The binder covers a largely helical surface of a DinB-like domain-containing protein from Flavobacteriales. Aromatic side chains, methionines and a cluster of histidines line this surface, and its bordering loops carry several lysines. The structures and binding effects described here all come from models, and none is a laboratory measurement.

Target: MTEAQILSRQLDKARELTRWYLSLMKTCDPYKTFEFDGKRFNSVIWEVGHLAMSENFLVNYLTYGPATKEDWFKQFAMGGDNKVTEEYPDFKEVLNSFKQIHNSTIEHINSLTDQDLDKPTKKEFNVADIKTVRDVIIHAIRHESIHTGHLGWLCKLHGVKSV

Starting design, a 75-residue minibinder: GSSSSSSDWSDEDWELFLELMILFAQAVSPEGTPEVERRLAEVFEKLYESLGEEAVEILEAFLRAVENGDHPFFV

Here is the predicted structure of the unmutated complex.
């Protein structure tokens, strides 16, 4: 396997657990929010929309890939889910984009050469020593896993008995 | 069909939005500098000229992340 193929496999393996948690919550209300001690947990739709927007930005945009644009991406940037859901897009739309972006992302990463991986990111990211295409893909894998953990807690909050 | 959005951001709007996120994460880090803050203000001004109140809503969401204690690299 090339380095790019190893990276795409790692990202796709991280997404497998995300898909597992989403399948367990298939009948749950994706707009529902929970509170503990005056703080809100992000909703399922926020976590899915955030992963779609973030993967599109971190991988497709910054690595010279097939970035897309959705109006609702702006709603799922950093800031957490402190809003009521009436302004959110339809969850089916968000979920479809989440799946399609990931398919494009994996195809894109698999096409990268070692020389491509050494290029600087399309915009200077320069946060946490992230400077190259390789670095930002590694960060995207880590970022997926953090939000998979959030979905794991959402499974418990919704009363799902697995995990 | 396309997305259900009734307004489209230009390519420049998306680049300004992404740059705003990067600069904001830098500015709230322990090593934020006056130069980062000045650049952040410049990018926000351009985004506001194009998007109006949407730019304000975006910046308010970023500020809520800081109030919630979220790490700028991991959320």
């Amino acid at each position: 396997m090339t380095e790019a193929q190893i990276l795409s496999r790692q990202l796709d393996k991280a997404r497998e657990l995300t898909r597992w948690y989403l399948s367990l919550m298939k009948t749950c209300d994706p707009y529902k929010t929970f509170e503990f001690d005056g703080k809100r947990f992000n909703s399922v739709i926020w976590e899915v929309g955030h992963l779609a927007m973030s993967e599109n930005f971190l991988v497709n945009y910054l690595t010279y890939g097939p970035a897309t644009k959705e109006d609702w991406f702006k709603q799922f940037a950093m800031g957490g889910d402190n809003k009521v859901t009436e302004e959110y897009p339809d969850f089916k739309e968000v979920l479809n984009s989440f799946k399609q972006i990931h398919n494009s992302t994996i195809e894109h990463i698999n096409s990268l050469t070692d020389q491509d991986l050494d290029k600087p990111t399309k915009k200077e990211f320069n946060v946490a020593d992230i400077k190259t295409v390789r670095d930002v893909i590694i960060h995207a894998i880590r970022h997926e896993s953090i939000h998979t953990g959030h979905l794991g807690w959402l499974c418990k909050l919704h009363g799902v008995k697995s995990v | 069909g396309s997305s259900s959005s009734s307004s489209d951001w230009s390519d420049e709007d998306w680049e300004l939005f992404l740059e705003l996120m990067i600069l904001f994460a830098q500015a709230v880090s322990p090593e934020g500098t006056p130069e980062v803050e000045r650049r952040l203000a410049e990018v926000f001004e351009k985004l506001y000229e194009s998007l109006g109140e949407e730019a304000v809503e975006i910046l308010e969401a970023f500020l809520r992340a800081v109030e919630n204690g979220d790490h700028p690299f991991f959320v």

Each trial changes binder residues and is compared with the reference, the best design so far, which is initially the starting design.

Trial 1. What does I22->D/F24->Y do in helix 1?

Result: The variant is predicted to bind more weakly, and its placement is uncertain. In the reference, I22 rests against target F57 and F125, and F24 against target M78. Putting a charge beside aromatic rings is plausibly costly, though the added hydroxyl at 24 may contribute.

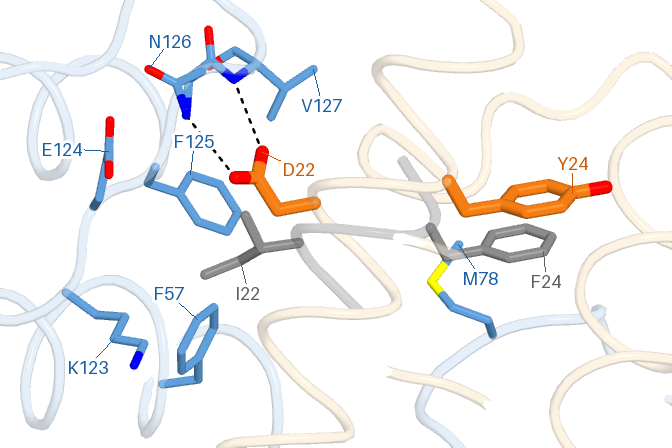
I22->D/F24->Y near target F57, M78 and F125, with old side chains gray, new ones orange and target residues blue. The close-ups each come from a single predicted structure, whose polar contacts are dashed; the description keeps to bonds found in a majority of the models.

Trial 2. How does F17->I/E54->I/E67->K fare across helices 1 and 3?

Result: Predicted affinity decreases, and no reliable binding arrangement emerges. F17 lies against target K74 and A77, while E54 forms a salt bridge with that same lysine, so K74 probably loses two good partners. E67 only grazes target K39.

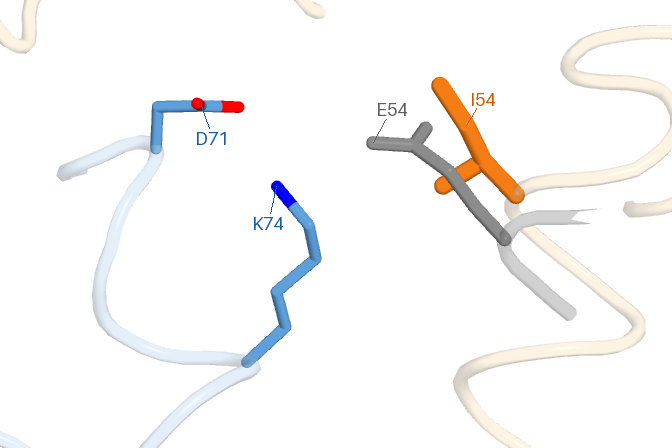
E54->I with target D71 and K74.

Trial 3. What follows from E19->R/F74->Q, in helix 1 and the C-terminal loop?

Result: The pair is expected to hurt badly, and the model cannot settle on a placement. Arginine would bring a like charge to target K123, the salt-bridge partner of E19. Glutamine removes the ring that lies on target H139, R142 and I146. Either could explain the loss.

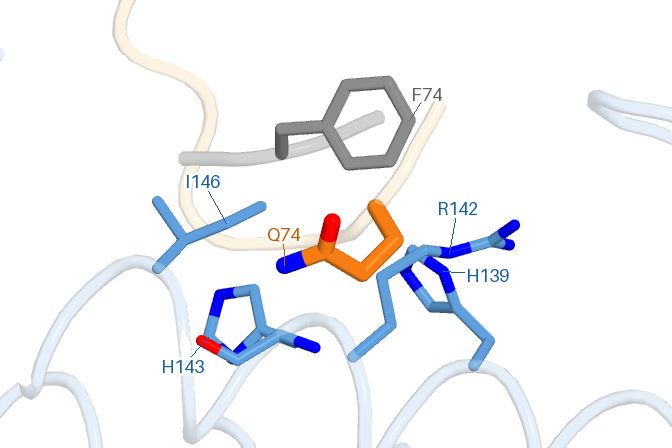
F74->Q, laid onto the earlier design's pose, with target H139, R142, H143 and I146.

Trial 4. Does S2->P/S4->G matter at the N-terminus?

Result: Predicted affinity is essentially unchanged, and the reference stays. Neither position holds a lasting target contact before or after. Elsewhere, binder F62 loses touch with target A77 at no evident cost.

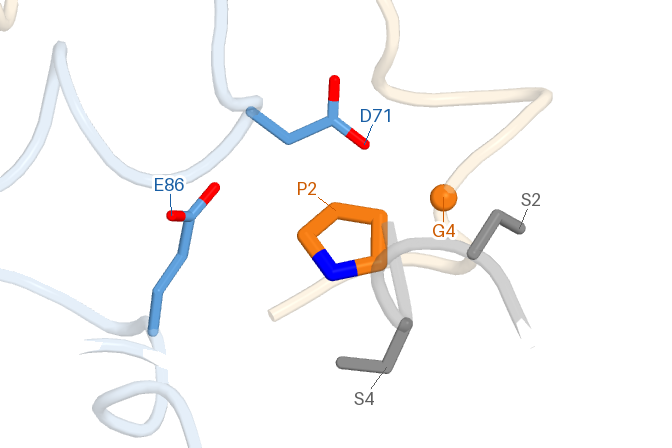
S2->P/S4->G with target D71 and E86, the old binder laid onto the new pose.

Trial 5. What about R64->H/E67->I in helix 3?

Result: The variant is predicted to bind about as well as the reference and is not kept. R64 leans on target N82, whereas histidine only brushes G79 and N82. Position 67 loses its faint contact with target K39. Neither original side chain seems to contribute much.

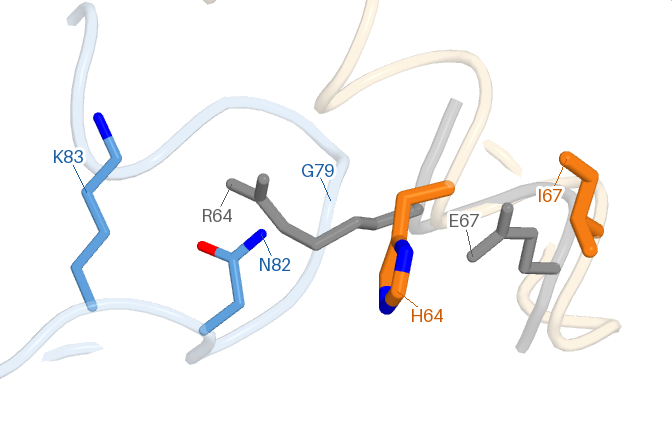
R64->H/E67->I with target G79, N82 and K83.

Trial 6. How does S3->A/E19->D/F73->D, spread along the chain, compare?

Result: This design is predicted to bind much more tightly and becomes the reference. Binder F73 rested on target V127; in a shifted pose, D73 hydrogen-bonds to target H50 and H147 and lies against H143. Histidines can donate hydrogen bonds to a carboxylate, which may favor the move.

The shorter D19 keeps the salt bridge to target K123 and also nestles against it. Binder N68 gains a hydrogen bond to the backbone of target R40, while position 3 stays out of contact. No single change can be credited.

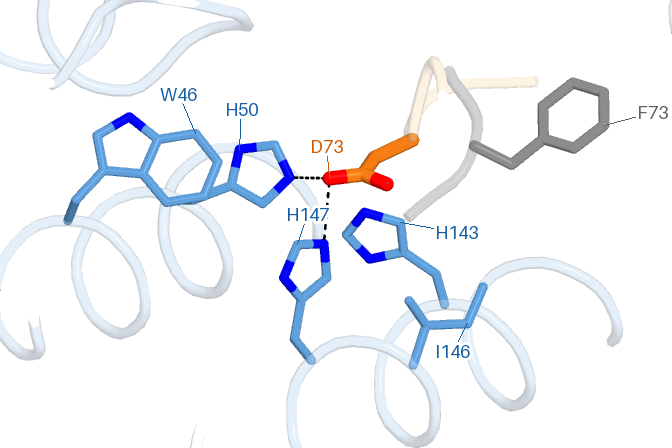
F73->D with target H50, H143 and H147, the old binder laid onto the new pose.

Trial 7. What is the effect of I22->M/A61->V/F74->I?

Result: Predicted affinity decreases. M22 keeps the same target neighbors, F57, K123 and F125, and V61 adds target N82 to its contact with G79. The clearest loss is at 74: phenylalanine now sits against target M53, S54 and F57, but isoleucine finds no stable partner, perhaps lacking the reach.

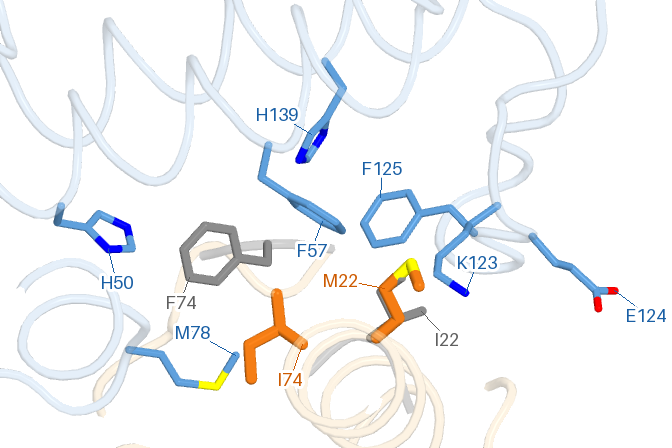
I22->M/F74->I with target H50, F57, M78, K123 and F125.

Trial 8. How does the binder respond to E15->R/D19->E/E31->K?

Result: It is predicted to bind far more weakly, with no dependable pose. E15 hydrogen-bonds to target Y61 and joins D19 in pairing with target K123, so arginine would turn attraction into repulsion. E19 restores the starting residue, and E31 has only a glancing contact with target A128. The reversal at 15 is the likeliest cause.

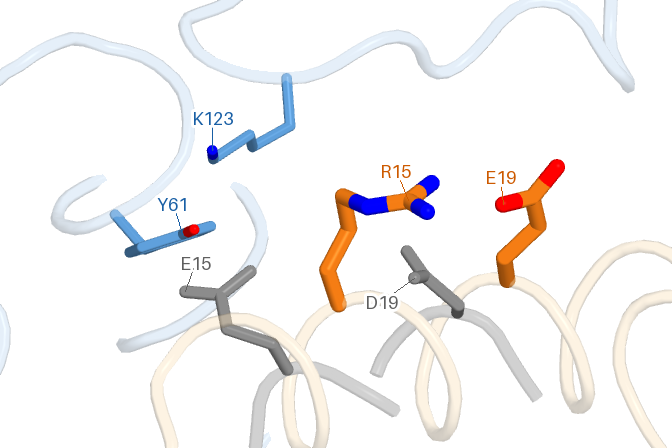
E15->R/D19->E with target Y61 and K123.

Trial 9. What happens with F17->A/D19->N/I22->Q, all in helix 1?

Result: These changes are expected to hurt severely, and the complex becomes uncertain. Alanine removes the ring beside target K74 and A77, asparagine cannot form a salt bridge with target K123, and glutamine brings a polar group to target F57 and F125. Their separate costs are unknown.

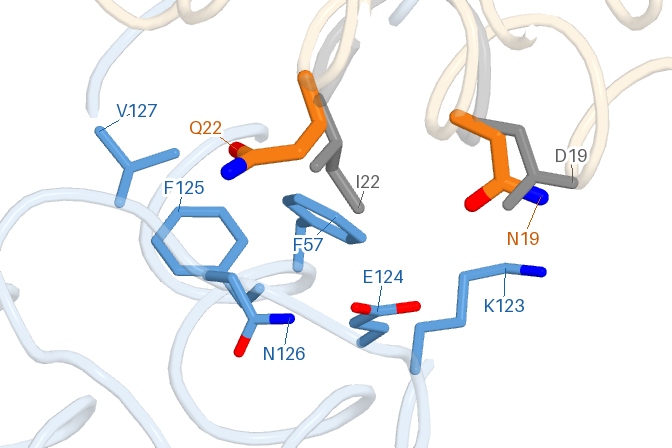
D19->N/I22->Q, laid onto the earlier design's pose, with target F57, K123 and F125.

Trial 10. What does R39->G/A61->Y do in helices 2 and 3?

Result: Predicted affinity holds about level, so the reference remains. A61 touches only target G79, while tyrosine hydrogen-bonds to target W46 and the backbone of Q75, A77 and G80. Glycine, however, gives up the salt bridge from R39 to target E124 and may loosen helix 2. Gain and loss possibly cancel.

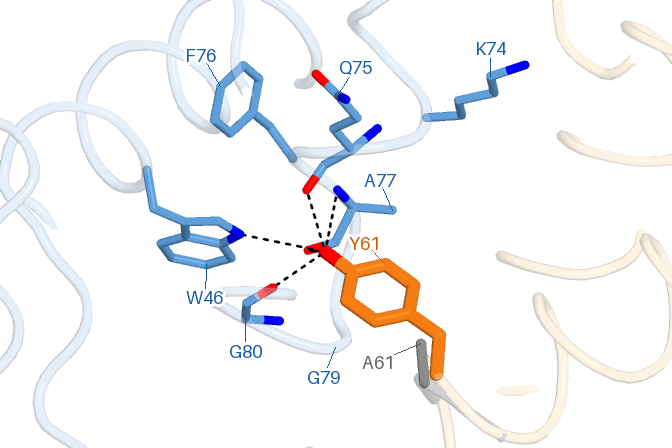
A61->Y with target W46, Q75, A77, G79 and G80.

Trial 11. How does L18->Y/Q26->E fare in helix 1?

Result: Predicted affinity increases, and both changes carry forward. Y18 meets the same target residues as leucine, F57, Y61 and K123, but its broad ring may fit that aromatic patch better. E26 stays on target V127 and loses a hydrogen bond to the backbone of N126. Binder M21 also gains contact with target F57. The contacts alone do not settle the cause.

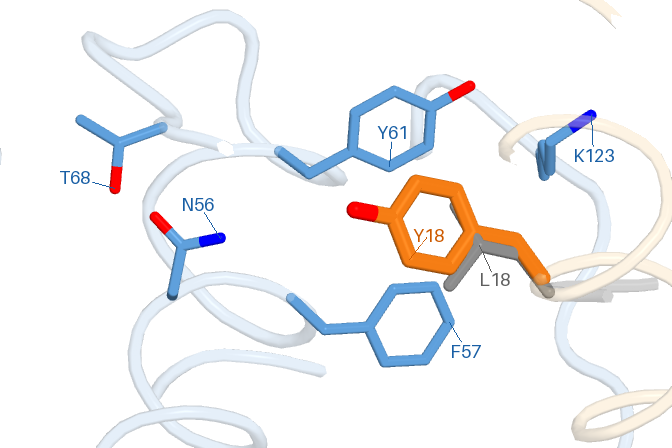
L18->Y with target F57, Y61 and K123.

Trial 12. What comes of F24->M/D73->E?

Result: The pair is expected to hurt. M24 still touches target M78. D73 pairs with target R142 in the current reference, and E73 keeps that salt bridge while adding V127. Apart from binder F62 leaving target A77, little is lost, so the contacts give no clear explanation.

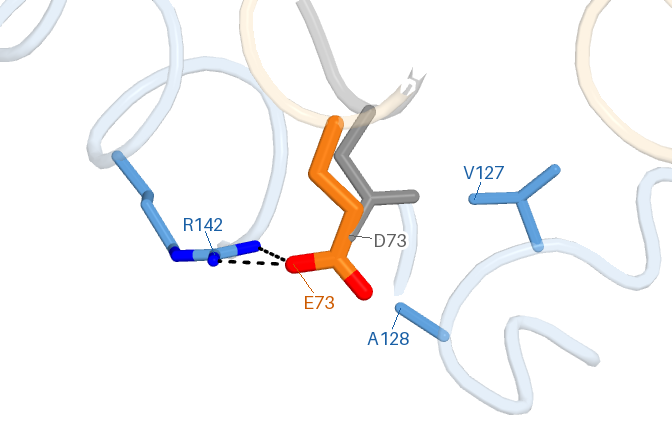
D73->E with target V127, A128 and R142.

Trial 13. What does E31->Q/R64->E do in the loop after helix 1 and in helix 3?

Result: The variant is predicted to bind more tightly and takes over as the reference. R64 rested on target N82, whereas E64 forms a salt bridge with target R40. Position 31 loses only a marginal contact with target N126. The new charge pair is the likelier source of the gain, consistent with histidine at 64 bringing no benefit in trial 5.

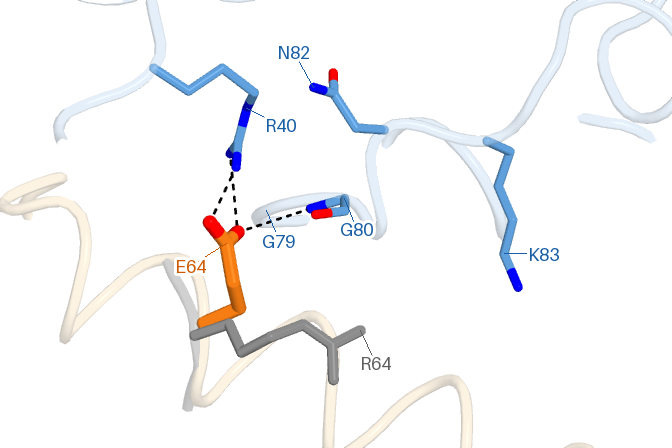
R64->E with target R40, G80 and N82.

Trial 14. How does F17->M/A25->W/D70->Y compare?

Result: Predicted affinity decreases sharply. W25 reaches target M78 and Y70 reaches target G79, but M17 loses the contacts phenylalanine made with target K74 and A77. Binder E64 and N68 also lose their salt bridge and hydrogen bond to target R40. The added bulk may displace neighbors that matter more.

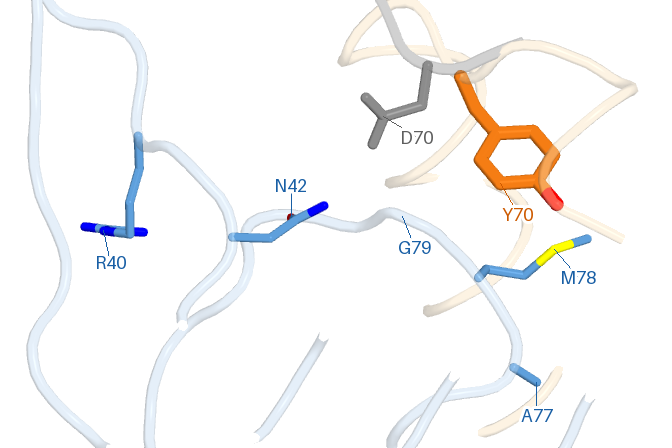
D70->Y with target R40, N42 and G79.

Trial 15. What is the outcome of E54->A/A65->R in helix 3?

Result: This design is predicted to bind more weakly. A65 sits against target M78; arginine adds target W46, G79 and a hydrogen bond to the M78 backbone. Alanine at 54, however, abandons the salt bridge with target K74. That loss may outweigh the additions, as trial 2 also hints, or arginine may crowd the site.

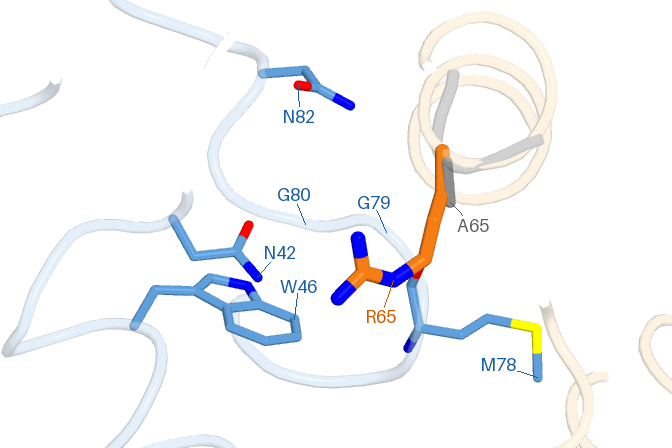
A65->R with target W46, M78 and G79.

Trial 16. What about E67->F/N68->H, also in helix 3?

Result: The changes are expected to hurt. The backbone of E67 hydrogen-bonds to target K39, and N68 to the backbone of target R40. F67 has no persistent contact, and H68 merely skims target G38 and R40. A compact amide probably suits this strand edge better than a ring.

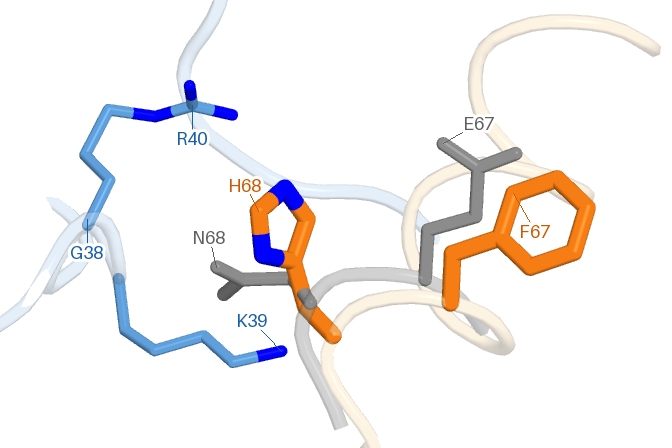
E67->F/N68->H with target G38, K39 and R40.

Trial 17. How does S7->R/F17->Y fare in the N-terminal loop and helix 1?

Result: Predicted affinity decreases. Position 7 grazes target D71 either way. Y17 keeps target K74 but loses A77, and binder D8 ends up near the like-charged target D71. Binder M21 and A65 also lose contact with target M53 and M78, respectively. The site at 17 may need an unsubstituted ring, though no trial isolates it.

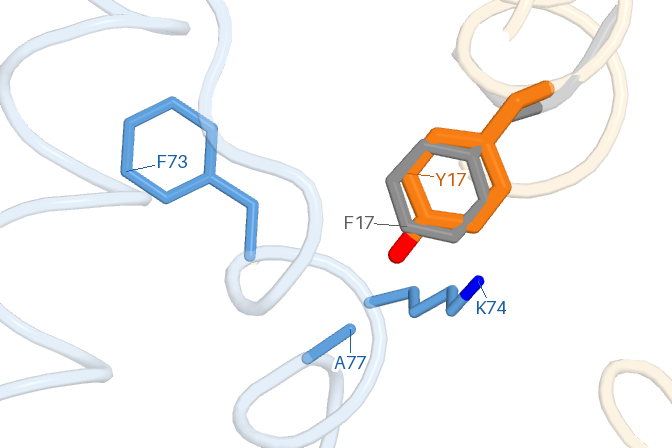
F17->Y with target F73, K74 and A77.

Trial 18. What does S2->P/A61->Q/V75->Y do?

Result: The variant is predicted to bind more tightly and becomes the reference. A61 only brushed the target loop around G79, while glutamine hydrogen-bonds to the backbone of target K74, Q75 and M78. Like tyrosine in trial 10, it reaches polar groups that alanine and valine cannot bond to.

Y75 keeps valine's contacts with target M78 and H143, adding F125 and a hydrogen bond from its backbone to H139. Binder F74 gains target H147 and H150. P2 stays out of contact, so positions 61 and 75 are the likelier contributors.

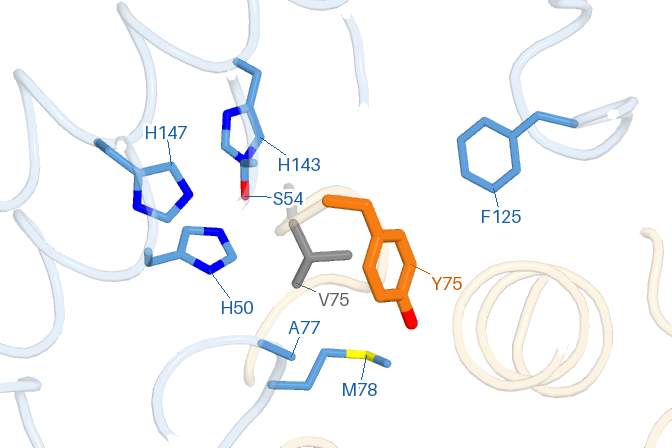
V75->Y with target H50, M78, F125 and H143.

The design from trial 18 is the best overall. It has a confidently modelled interface and is predicted to bind much more tightly than the start.

Final design: GPASSSSDWSDEDWELFYDLMILFAEAVSPQGTPEVERRLAEVFEKLYESLGEEAVEILEQFLEAVENGDHPDFY

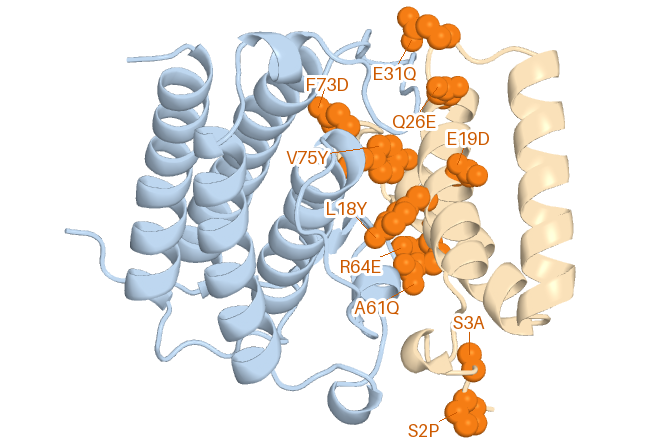
The whole final complex, with the target pale blue, the binder pale orange and side chains that differ from the start as orange spheres.

The predictions favor a nonpolar face on helix 1: phenylalanine at 17 beside target K74, tyrosine at 18 against target F57 and Y61, and M21, I22 and F24 covering target M53, F57, F125 and M78. Around it they favor acids facing the target's positive charges: binder D11 at K69, E15 and D19 at K123, E54 at K74 and E64 at R40.

Exposed target backbone appears to suit amides at binder 61 and 68. In the C-terminal loop, the predictions favor aspartate at 73, although its partners vary between models, followed by aromatic residues at 74 and 75 among the target's histidines, M78 and F125.

They disfavor positive charge near target K123, polar residues at binder 22, replacing F17 or F74, and losing the acid at 54. Extra bulk at 25, 65 or 70 adds contacts but appears only in variants with lower predicted affinity. Because every trial combines changes, each of these preferences is an inference.